Questions and answers on a minibinder for a pentatricopeptide repeat-containing protein

The surface covered here is a greasy patch with a polar, partly acidic rim. It belongs to a pentatricopeptide repeat-containing protein from flowering plants (Mesangiospermae), and the sequence shown may be only one domain of it. The binder is a 68-residue helical minibinder. Every structure and every effect below is computed, not measured: a structure prediction model builds each complex, and its own rating of the interface decides how a mutant fares. Whether any of these designs really binds is unknown.

Target sequence: MELQGFKPDRVAFIAVLTACRHGGLVREGMELFGQMKKSYGVDPEIDHYHCMVDLLARCGHHKEAEKMIAIMPFPPNALIWRSFLEGCRRHKTTEYQALGLTQLTNN
Starting binder: PSLLERVQRARSDPEVFALALSFVGNFVRGINTDPDEARELRDALRRRGTTRALILARILAREIERAQ

In silico complex, binder last:
Amino acid sequence: MELQGFKPDRVAFIAVLTACRHGGLVREGMELFGQMKKSYGVDPEIDHYHCMVDLLARCGHHKEAEKMIAIMPFPPNALIWRSFLEGCRRHKTTEYQALGLTQLTNN
Amino acid sequence: PSLLERVQRARSDPEVFALALSFVGNFVRGINTDPDEARELRDALRRRGTTRALILARILAREIERAQ
């Protein structure tokens, strides 16, 4: 029996990371995201990064969300900054709100 | 054989993870919403007990609860 069609791909990972976002499962999401390239050869794309930023920011992990934005290999889009800013507003983290607003106004 | 039966028969953790991830992804997307099958997979992953299996089991348990 072959495992063709059951190898994890970008679509499977985004679905599972989205579930982590809905459930607030930060530790689980970080583990799955970290395994994409290392264990399965799947390079995270902008949607995977956005999902992680949204999860981290919504759950109050603002430093981790900022690091995720810093390491992505492409320019963050407005949706990513909006998700970061919304997380900062929810937790009243003034430092990160100023960073997020500056990035939106410069781009 | 069903995806659940394949997970139950699988002998290696990478095989279990690949099969289970596909199931959970489909369940989240609404492609397969059978809650009995989802609960059986969750329990099989819990019995397996490896780090990756327990991660997927927790995600699946949450999605089962959300779907109710």

On the target, Phe6 and Pro8 lie in a loop, and Ala12, Phe13, Val16 and Cys20 line a helix beside it. Glu28, Glu31, Leu32, Gln35, Ser39 and Tyr40 form a more polar side. The binder lays two helices across this surface. In its second helix, Phe17, Leu19, Leu21 and Val24 face the greasy part. In its fourth, Arg52, Ile55, Arg58 and Ile59 run past the acidic side, where Arg58 forms a salt bridge with target Glu28. Each mutant below is compared with the current lead, which at first is the starting binder.

Q: Leu21 sits in the middle of the binder's second helix, against the greasy patch. What does the substitution L21P do?

A: Predicted binding is reduced, and the starting binder remains the current lead. Leu21 lies against target Pro8, Ala12, Phe13 and Val16. With proline there, the model settles on no placement it trusts, so no new contacts can be read. A likely reason is that proline fits poorly inside a helix and offers less greasy bulk than leucine.

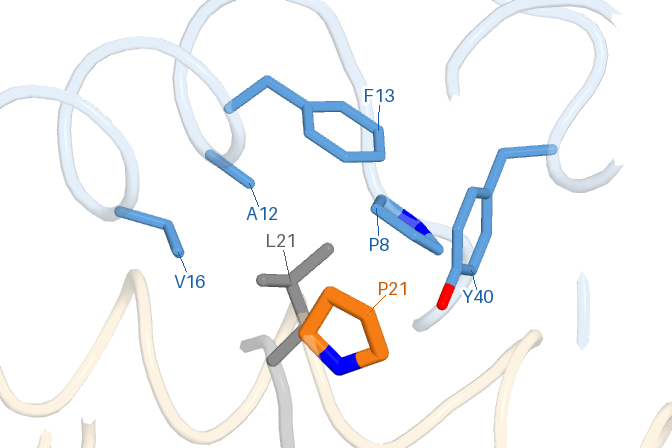
L21P, with the old side chain in gray, the new one in orange and target residues Pro8, Ala12, Phe13, Val16 and Tyr40 in blue. These views use one predicted model apiece and draw its polar contacts as dashes; only those that persist from model to model count as bonds in the text.

Q: Ile55 is in the binder's fourth helix, beside the target's acidic side. How does I55S fare?

A: Predicted binding is improved, and this mutant becomes the current lead. Ile55 rests on target Glu28, Glu31 and Leu32. Ser55 gives up Leu32 but stays against Glu28 and hydrogen-bonds to Glu31. Probably a small polar side chain suits two acidic neighbors better than a greasy one does. Elsewhere, binder Glu15 now meets Phe6, and Ile59 meets Glu28.

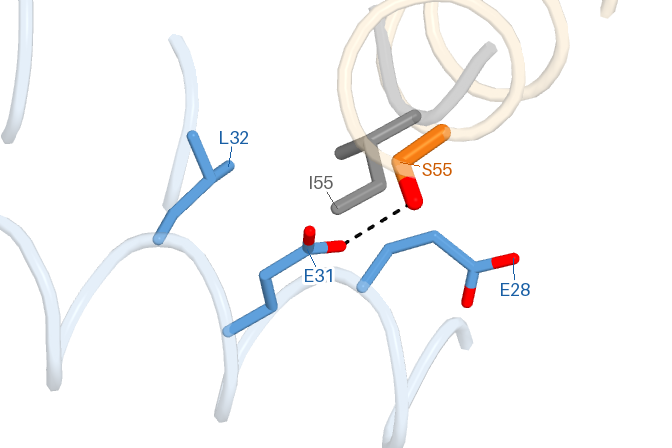
I55S, shown with target residues Glu28, Glu31 and Leu32.

Q: Phe17 is in the second helix, facing the target's Leu32 and Tyr40. What follows from F17L?

A: Predicted binding is essentially unchanged, so the substitution is not carried forward. Phe17 lies against both Leu32 and Tyr40, whereas Leu17 only grazes Tyr40. The contact between binder Glu15 and target Phe6 also disappears. On contacts alone a loss might be expected, and they do not explain why the model sees none.

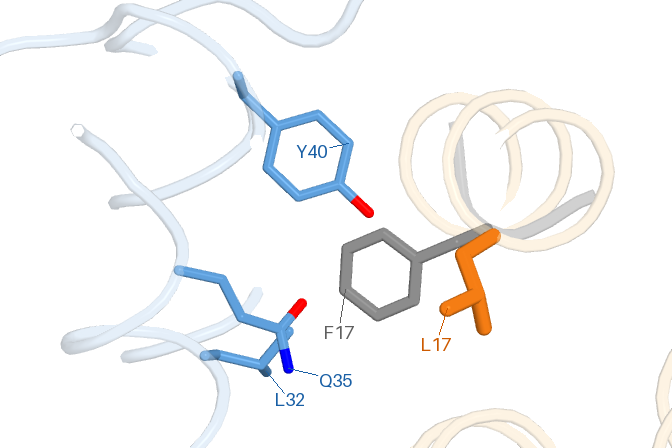
F17L, shown with target residues Leu32, Gln35 and Tyr40.

Q: Pro14 is in the second helix, near the target's Tyr40. What is the effect of P14H?

A: By the model, this mutant is more likely to bind, and it takes over as the current lead. Pro14 has only a slight touch on Tyr40. His14 lies against Ser39 and Tyr40, and its backbone hydrogen-bonds to Tyr40. The larger, aromatic and polar side chain plausibly makes better use of this mixed corner. Phe17 also reaches Gln35, while Leu21 and Ile59 both reach Leu32; Glu15 loses Phe6 again.

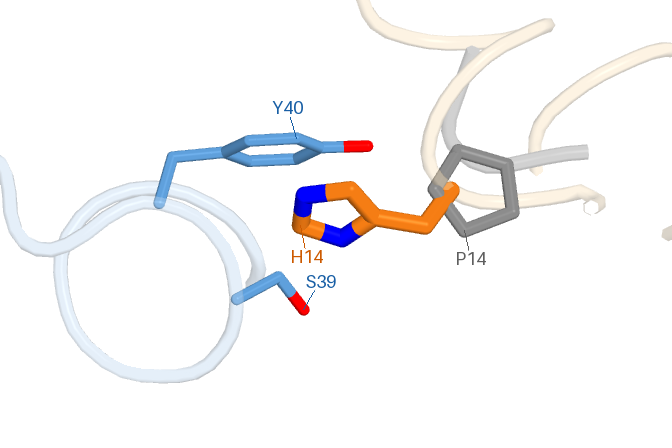
P14H, shown with target residues Ser39 and Tyr40.

Q: Arg6 is in the binder's first helix, at the edge of the interface near Leu3 and Phe6 of the target. Does R6L matter?

A: Hardly: predicted binding stays level, and the current lead is kept. Arg6 lightly brushes Leu3 and Phe6, and Leu6 settles against Leu3 alone. Swapping a charged side chain for a greasy one trades one small edge contact for another, which may be why little changes.

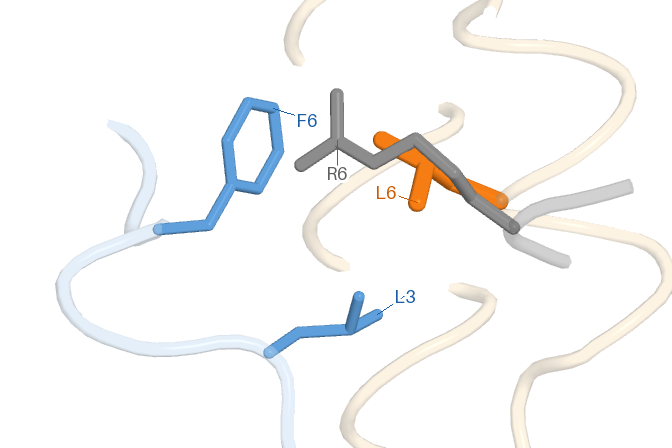
R6L, shown with target residues Leu3 and Phe6.

Q: Back at Leu21 in the second helix, the substitution is now to a polar side chain of similar length, L21Q. How does it compare with the current lead?

A: It is far less likely to bind, by the model, and is dropped. In the current lead, Leu21 touches target Pro8, Phe13, Val16 and Leu32, all of them greasy. With Gln21 the model again finds no placement it can stand behind. The polar end of glutamine is probably a poor match for such surroundings.

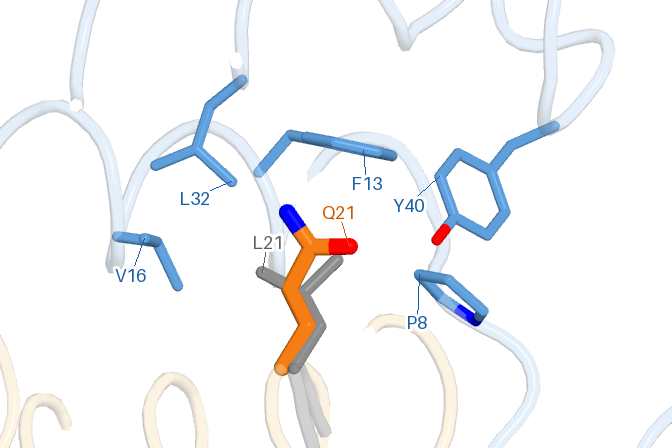
L21Q, shown with target residues Pro8, Phe13, Val16, Leu32 and Tyr40.

Q: Gly25 is in the second helix, where it comes close to the target's Ala12, Ala15 and Val16. What does G25A bring?

A: Predicted binding is improved, and the mutant is the new current lead. Gly25 has no side chain and makes only faint contact with those three residues. Ala25 rests firmly on Ala12. One added methyl group seems to be enough to fill a little greasy space without crowding. Binder Arg29 loses its contact with Val11, but the overall prediction still rises.

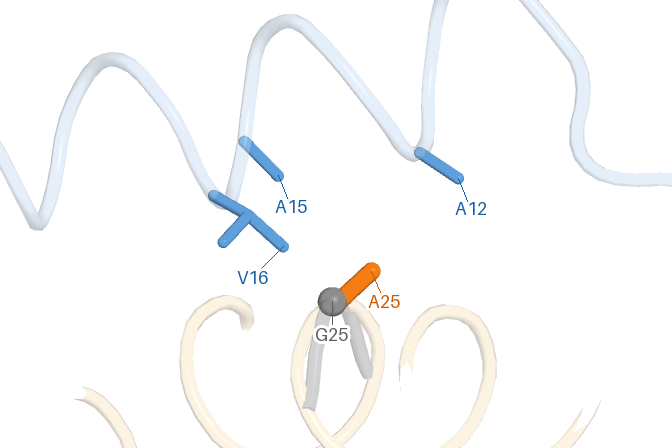
G25A, shown with target residues Ala12, Ala15 and Val16.

Q: Arg52 is in the fourth helix, alongside the target's polar residues. What happens with R52S?

A: The prediction barely moves, and Arg52 stays in the current lead. Arg52 lies against Glu31 and hydrogen-bonds to Gln35 and Tyr40. Ser52 hydrogen-bonds to Glu31 and Gln35. The shorter side chain loses Tyr40 but is still polar, which may be what this spot mainly asks for.

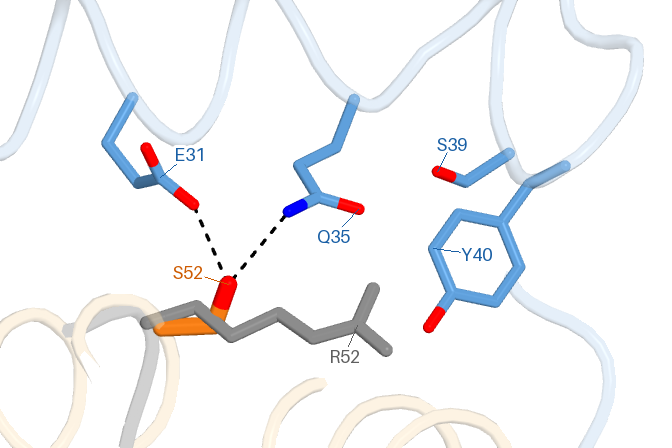
R52S, shown with target residues Glu31, Gln35, Ser39 and Tyr40.

Q: Two substitutions come together here: P35L in the third helix, away from the target, and I59V in the fourth helix, over the greasy patch. How does the pair do?

A: Predicted binding is improved, and both substitutions enter the current lead. Residue 35 has no lasting contact with the target before or after. Ile59 touches Val16, Cys20, Glu28 and Leu32, while the smaller Val59 keeps only Val16. Other binder residues gain: Ser22 meets Phe6, Thr51 meets Glu31, and Arg52 hydrogen-bonds to Ser39. His14 loses Ser39, and Leu21 loses Leu32. The smaller valine may let neighbors settle closer, but the pair is never separated, so neither change can be given the credit.

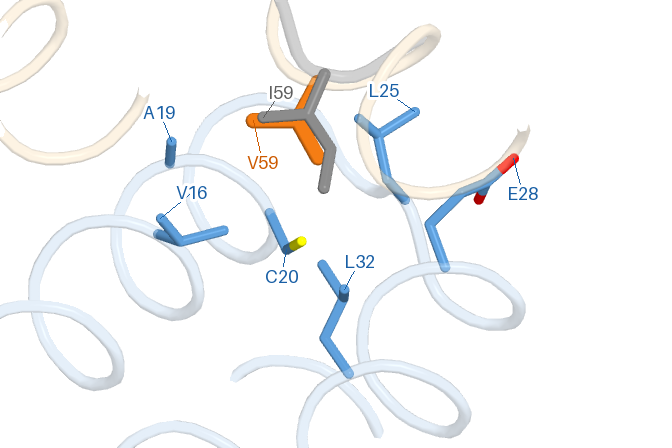
I59V, shown with target residues Val16, Ala19, Cys20, Leu25, Glu28 and Leu32.

Q: L21P is tried again, now in the improved background. Does the new setting change its effect?

A: Predicted binding is strongly reduced, a larger drop than on the starting binder, and the current lead stands. This time a placement can be read: Pro21 touches Pro8 and Tyr40 but loses Phe13 and Val16. His14 gives up both its contacts with Tyr40, and Phe17 gives up Leu32. New contacts, such as a hydrogen bond from the Ser22 side chain to the backbone of Phe6, do not make up for this. As before, proline's poor fit within a helix is a likely cause.

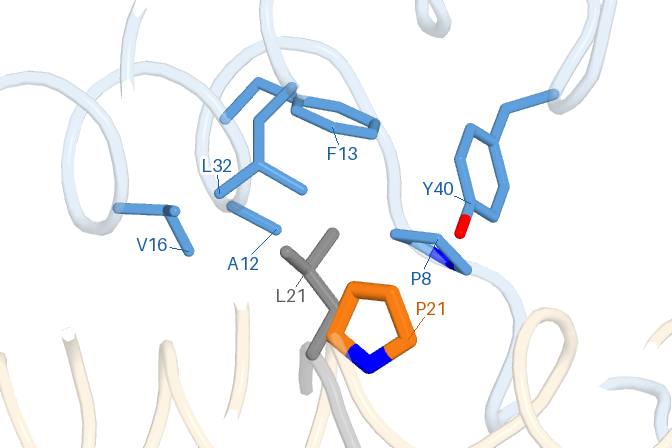
L21P in the later background, shown with target residues Pro8, Ala12, Phe13, Val16, Leu32 and Tyr40.

Q: F17Y in the second helix is paired with L56Q in the fourth. What does the model make of them together?

A: This mutant is less likely to bind, by the model, and is not kept. Phe17 lies against Leu32, Gln35 and Tyr40; Tyr17 keeps Leu32 and Tyr40 but loses Gln35. Leu56 grazes Val16 and Leu32, and Gln56 grazes only Val16. The backbone hydrogen bond from His14 to Tyr40 is also lost, as are Ala18's contacts with Pro8 and Tyr40. Both substitutions add polarity near greasy residues, which may hurt, but which one does the harm cannot be told.

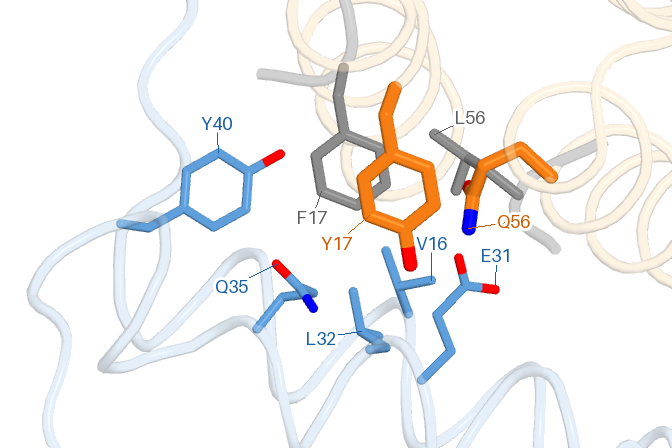
F17Y and L56Q, shown with target residues Val16, Glu31, Leu32, Gln35 and Tyr40.

Q: Another pair: L19P in the second helix, near Phe6, and R62V in the fourth, near Gly23. Where does it lead?

A: Predicted binding is reduced, and the current lead is unchanged. Leu19 rests on Phe6, and Pro19 only skims it. The Arg62 side chain hydrogen-bonds to the backbone of His22 and lies against Gly23; Val62 touches His22, Gly23 and Leu25 but has no hydrogen bond. His14 also lets go of Tyr40. A proline within the helix is a plausible culprit, though the pairing leaves the share of each substitution open.

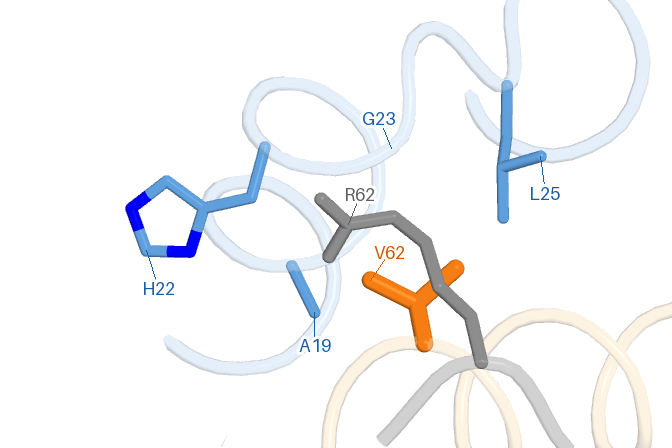
R62V, shown with target residues Ala19, His22, Gly23 and Leu25.

Q: Arg58, in the fourth helix, pairs with the target's Glu28. Can histidine stand in, as R58H?

A: It can, as far as the model tells: predicted binding is about the same, and Arg58 is retained. Arg58 touches Leu25 and Glu28 and forms a salt bridge with Glu28, but it also sits near the like-charged Arg27. His58 loses Leu25 yet hydrogen-bonds to Glu28. Keeping a polar partner for that acid may be what holds the prediction steady.

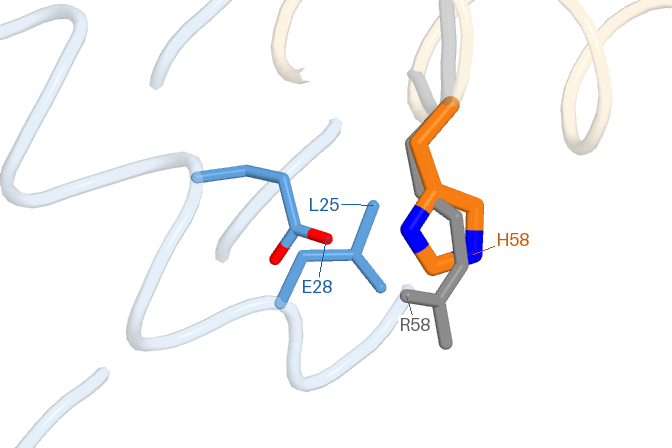
R58H, shown with target residues Leu25 and Glu28.

Q: Glu63 is in the fourth helix, at the fringe of the interface near Ala19. What does E63L change?

A: Nothing of note in predicted binding, and the current lead keeps Glu63. Both side chains only skim Ala19. With so little contact either way, the switch from charged to greasy probably has little to act on. Small shifts elsewhere, such as Val59 reaching Leu25, do not add up to a gain.

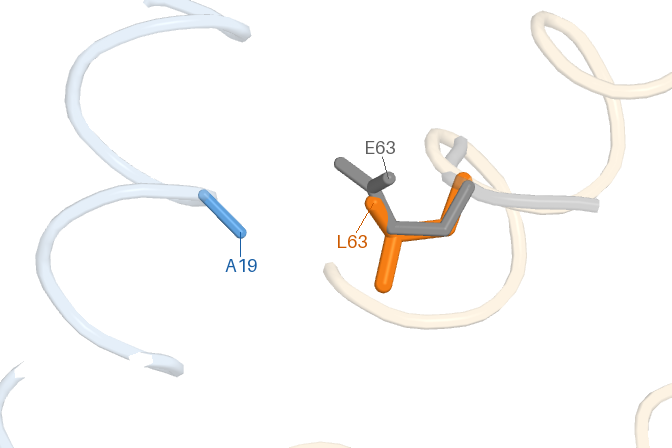
E63L, shown with target residue Ala19.

Q: Thr51 is in the fourth helix, next to the target's Glu31. What is the outcome of T51P?

A: The model rates the two about equally, so Thr51 stays. Thr51 rests on Glu31, and Pro51 meets it only faintly. The contact is a single one at the polar rim, so its weakening may simply count for little.

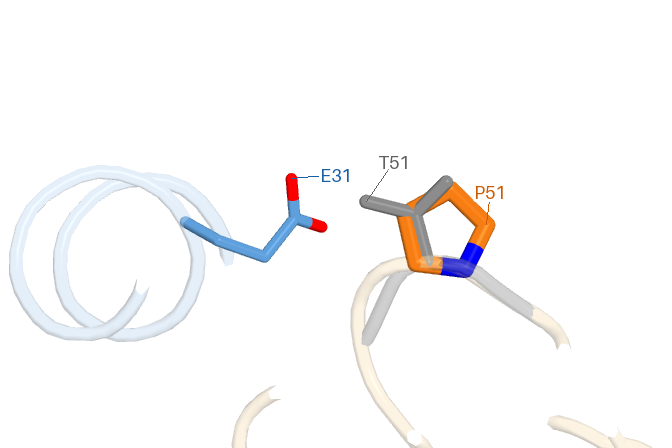
T51P, shown with target residue Glu31.

Q: Ser22 is in the second helix, beside the target's Phe6. Does S22T, which adds one methyl group, help or hurt?

A: Neither, by the prediction, and Ser22 remains. Ser22 lies against Phe6; Thr22 has only light contact with Phe6 and Pro8, while Leu21 picks up Ala12. Serine and threonine are close in size and polarity, which fits the flat result.

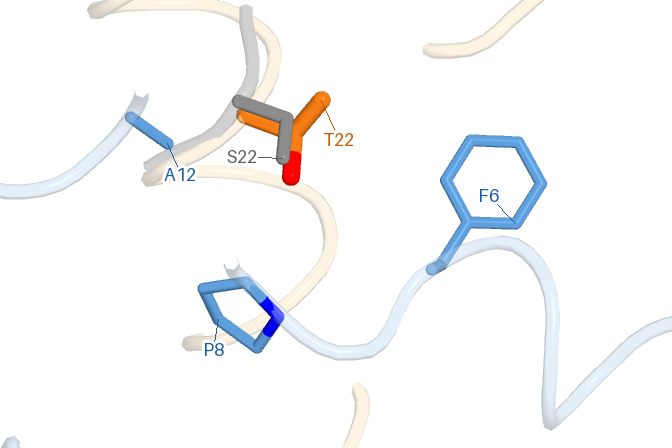
S22T, shown with target residues Phe6, Pro8 and Ala12.

The current lead at this point is the best design overall. It carries P14H, G25A, P35L, I55S and I59V, and its predicted binding is far better than that of the starting binder.

Final binder: PSLLERVQRARSDHEVFALALSFVANFVRGINTDLDEARELRDALRRRGTTRALSLARVLAREIERAQ

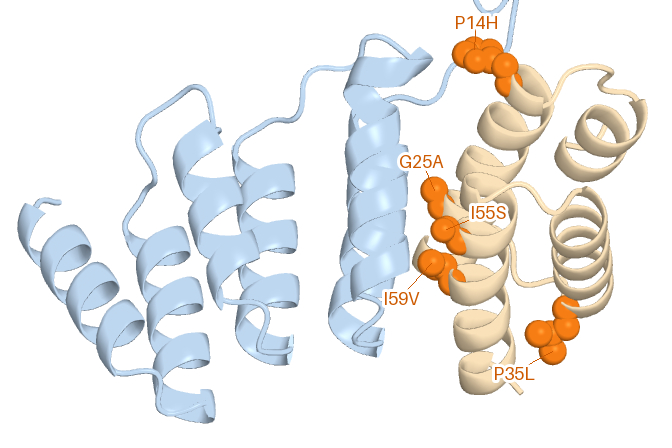
The whole final complex, with the target in pale blue, the binder in pale orange and the side chains that differ from the start as orange spheres.

What does this target want from a binder? Above all, the predictions favor leucine at binder position 21, against target Pro8, Phe13 and Val16. Proline there fails in two backgrounds and glutamine in one, so a helix-breaking or polar residue is best avoided. Close by, alanine at position 25 is favored over glycine, as a small greasy contact for Ala12.

Along the polar side, the predictions favor side chains that can meet polar partners. Serine at 55 does better than isoleucine beside Glu28 and Glu31, and histidine at 14 does better than proline beside Tyr40. At 58, arginine and histidine both engage Glu28 and score alike; at 52, arginine and serine both serve.

Some lessons stay tentative. Valine at 59 is favored only in company with leucine at 35. Leucine at 19 and arginine at 62 look worth keeping, but they were changed together, so which one matters is open. At 17, phenylalanine and leucine come out level, while tyrosine has been seen only alongside glutamine at 56, in a mutant that does worse. Positions 6, 22, 51 and 63 tolerate the single changes tried, so they seem to offer little to gain or lose from those swaps.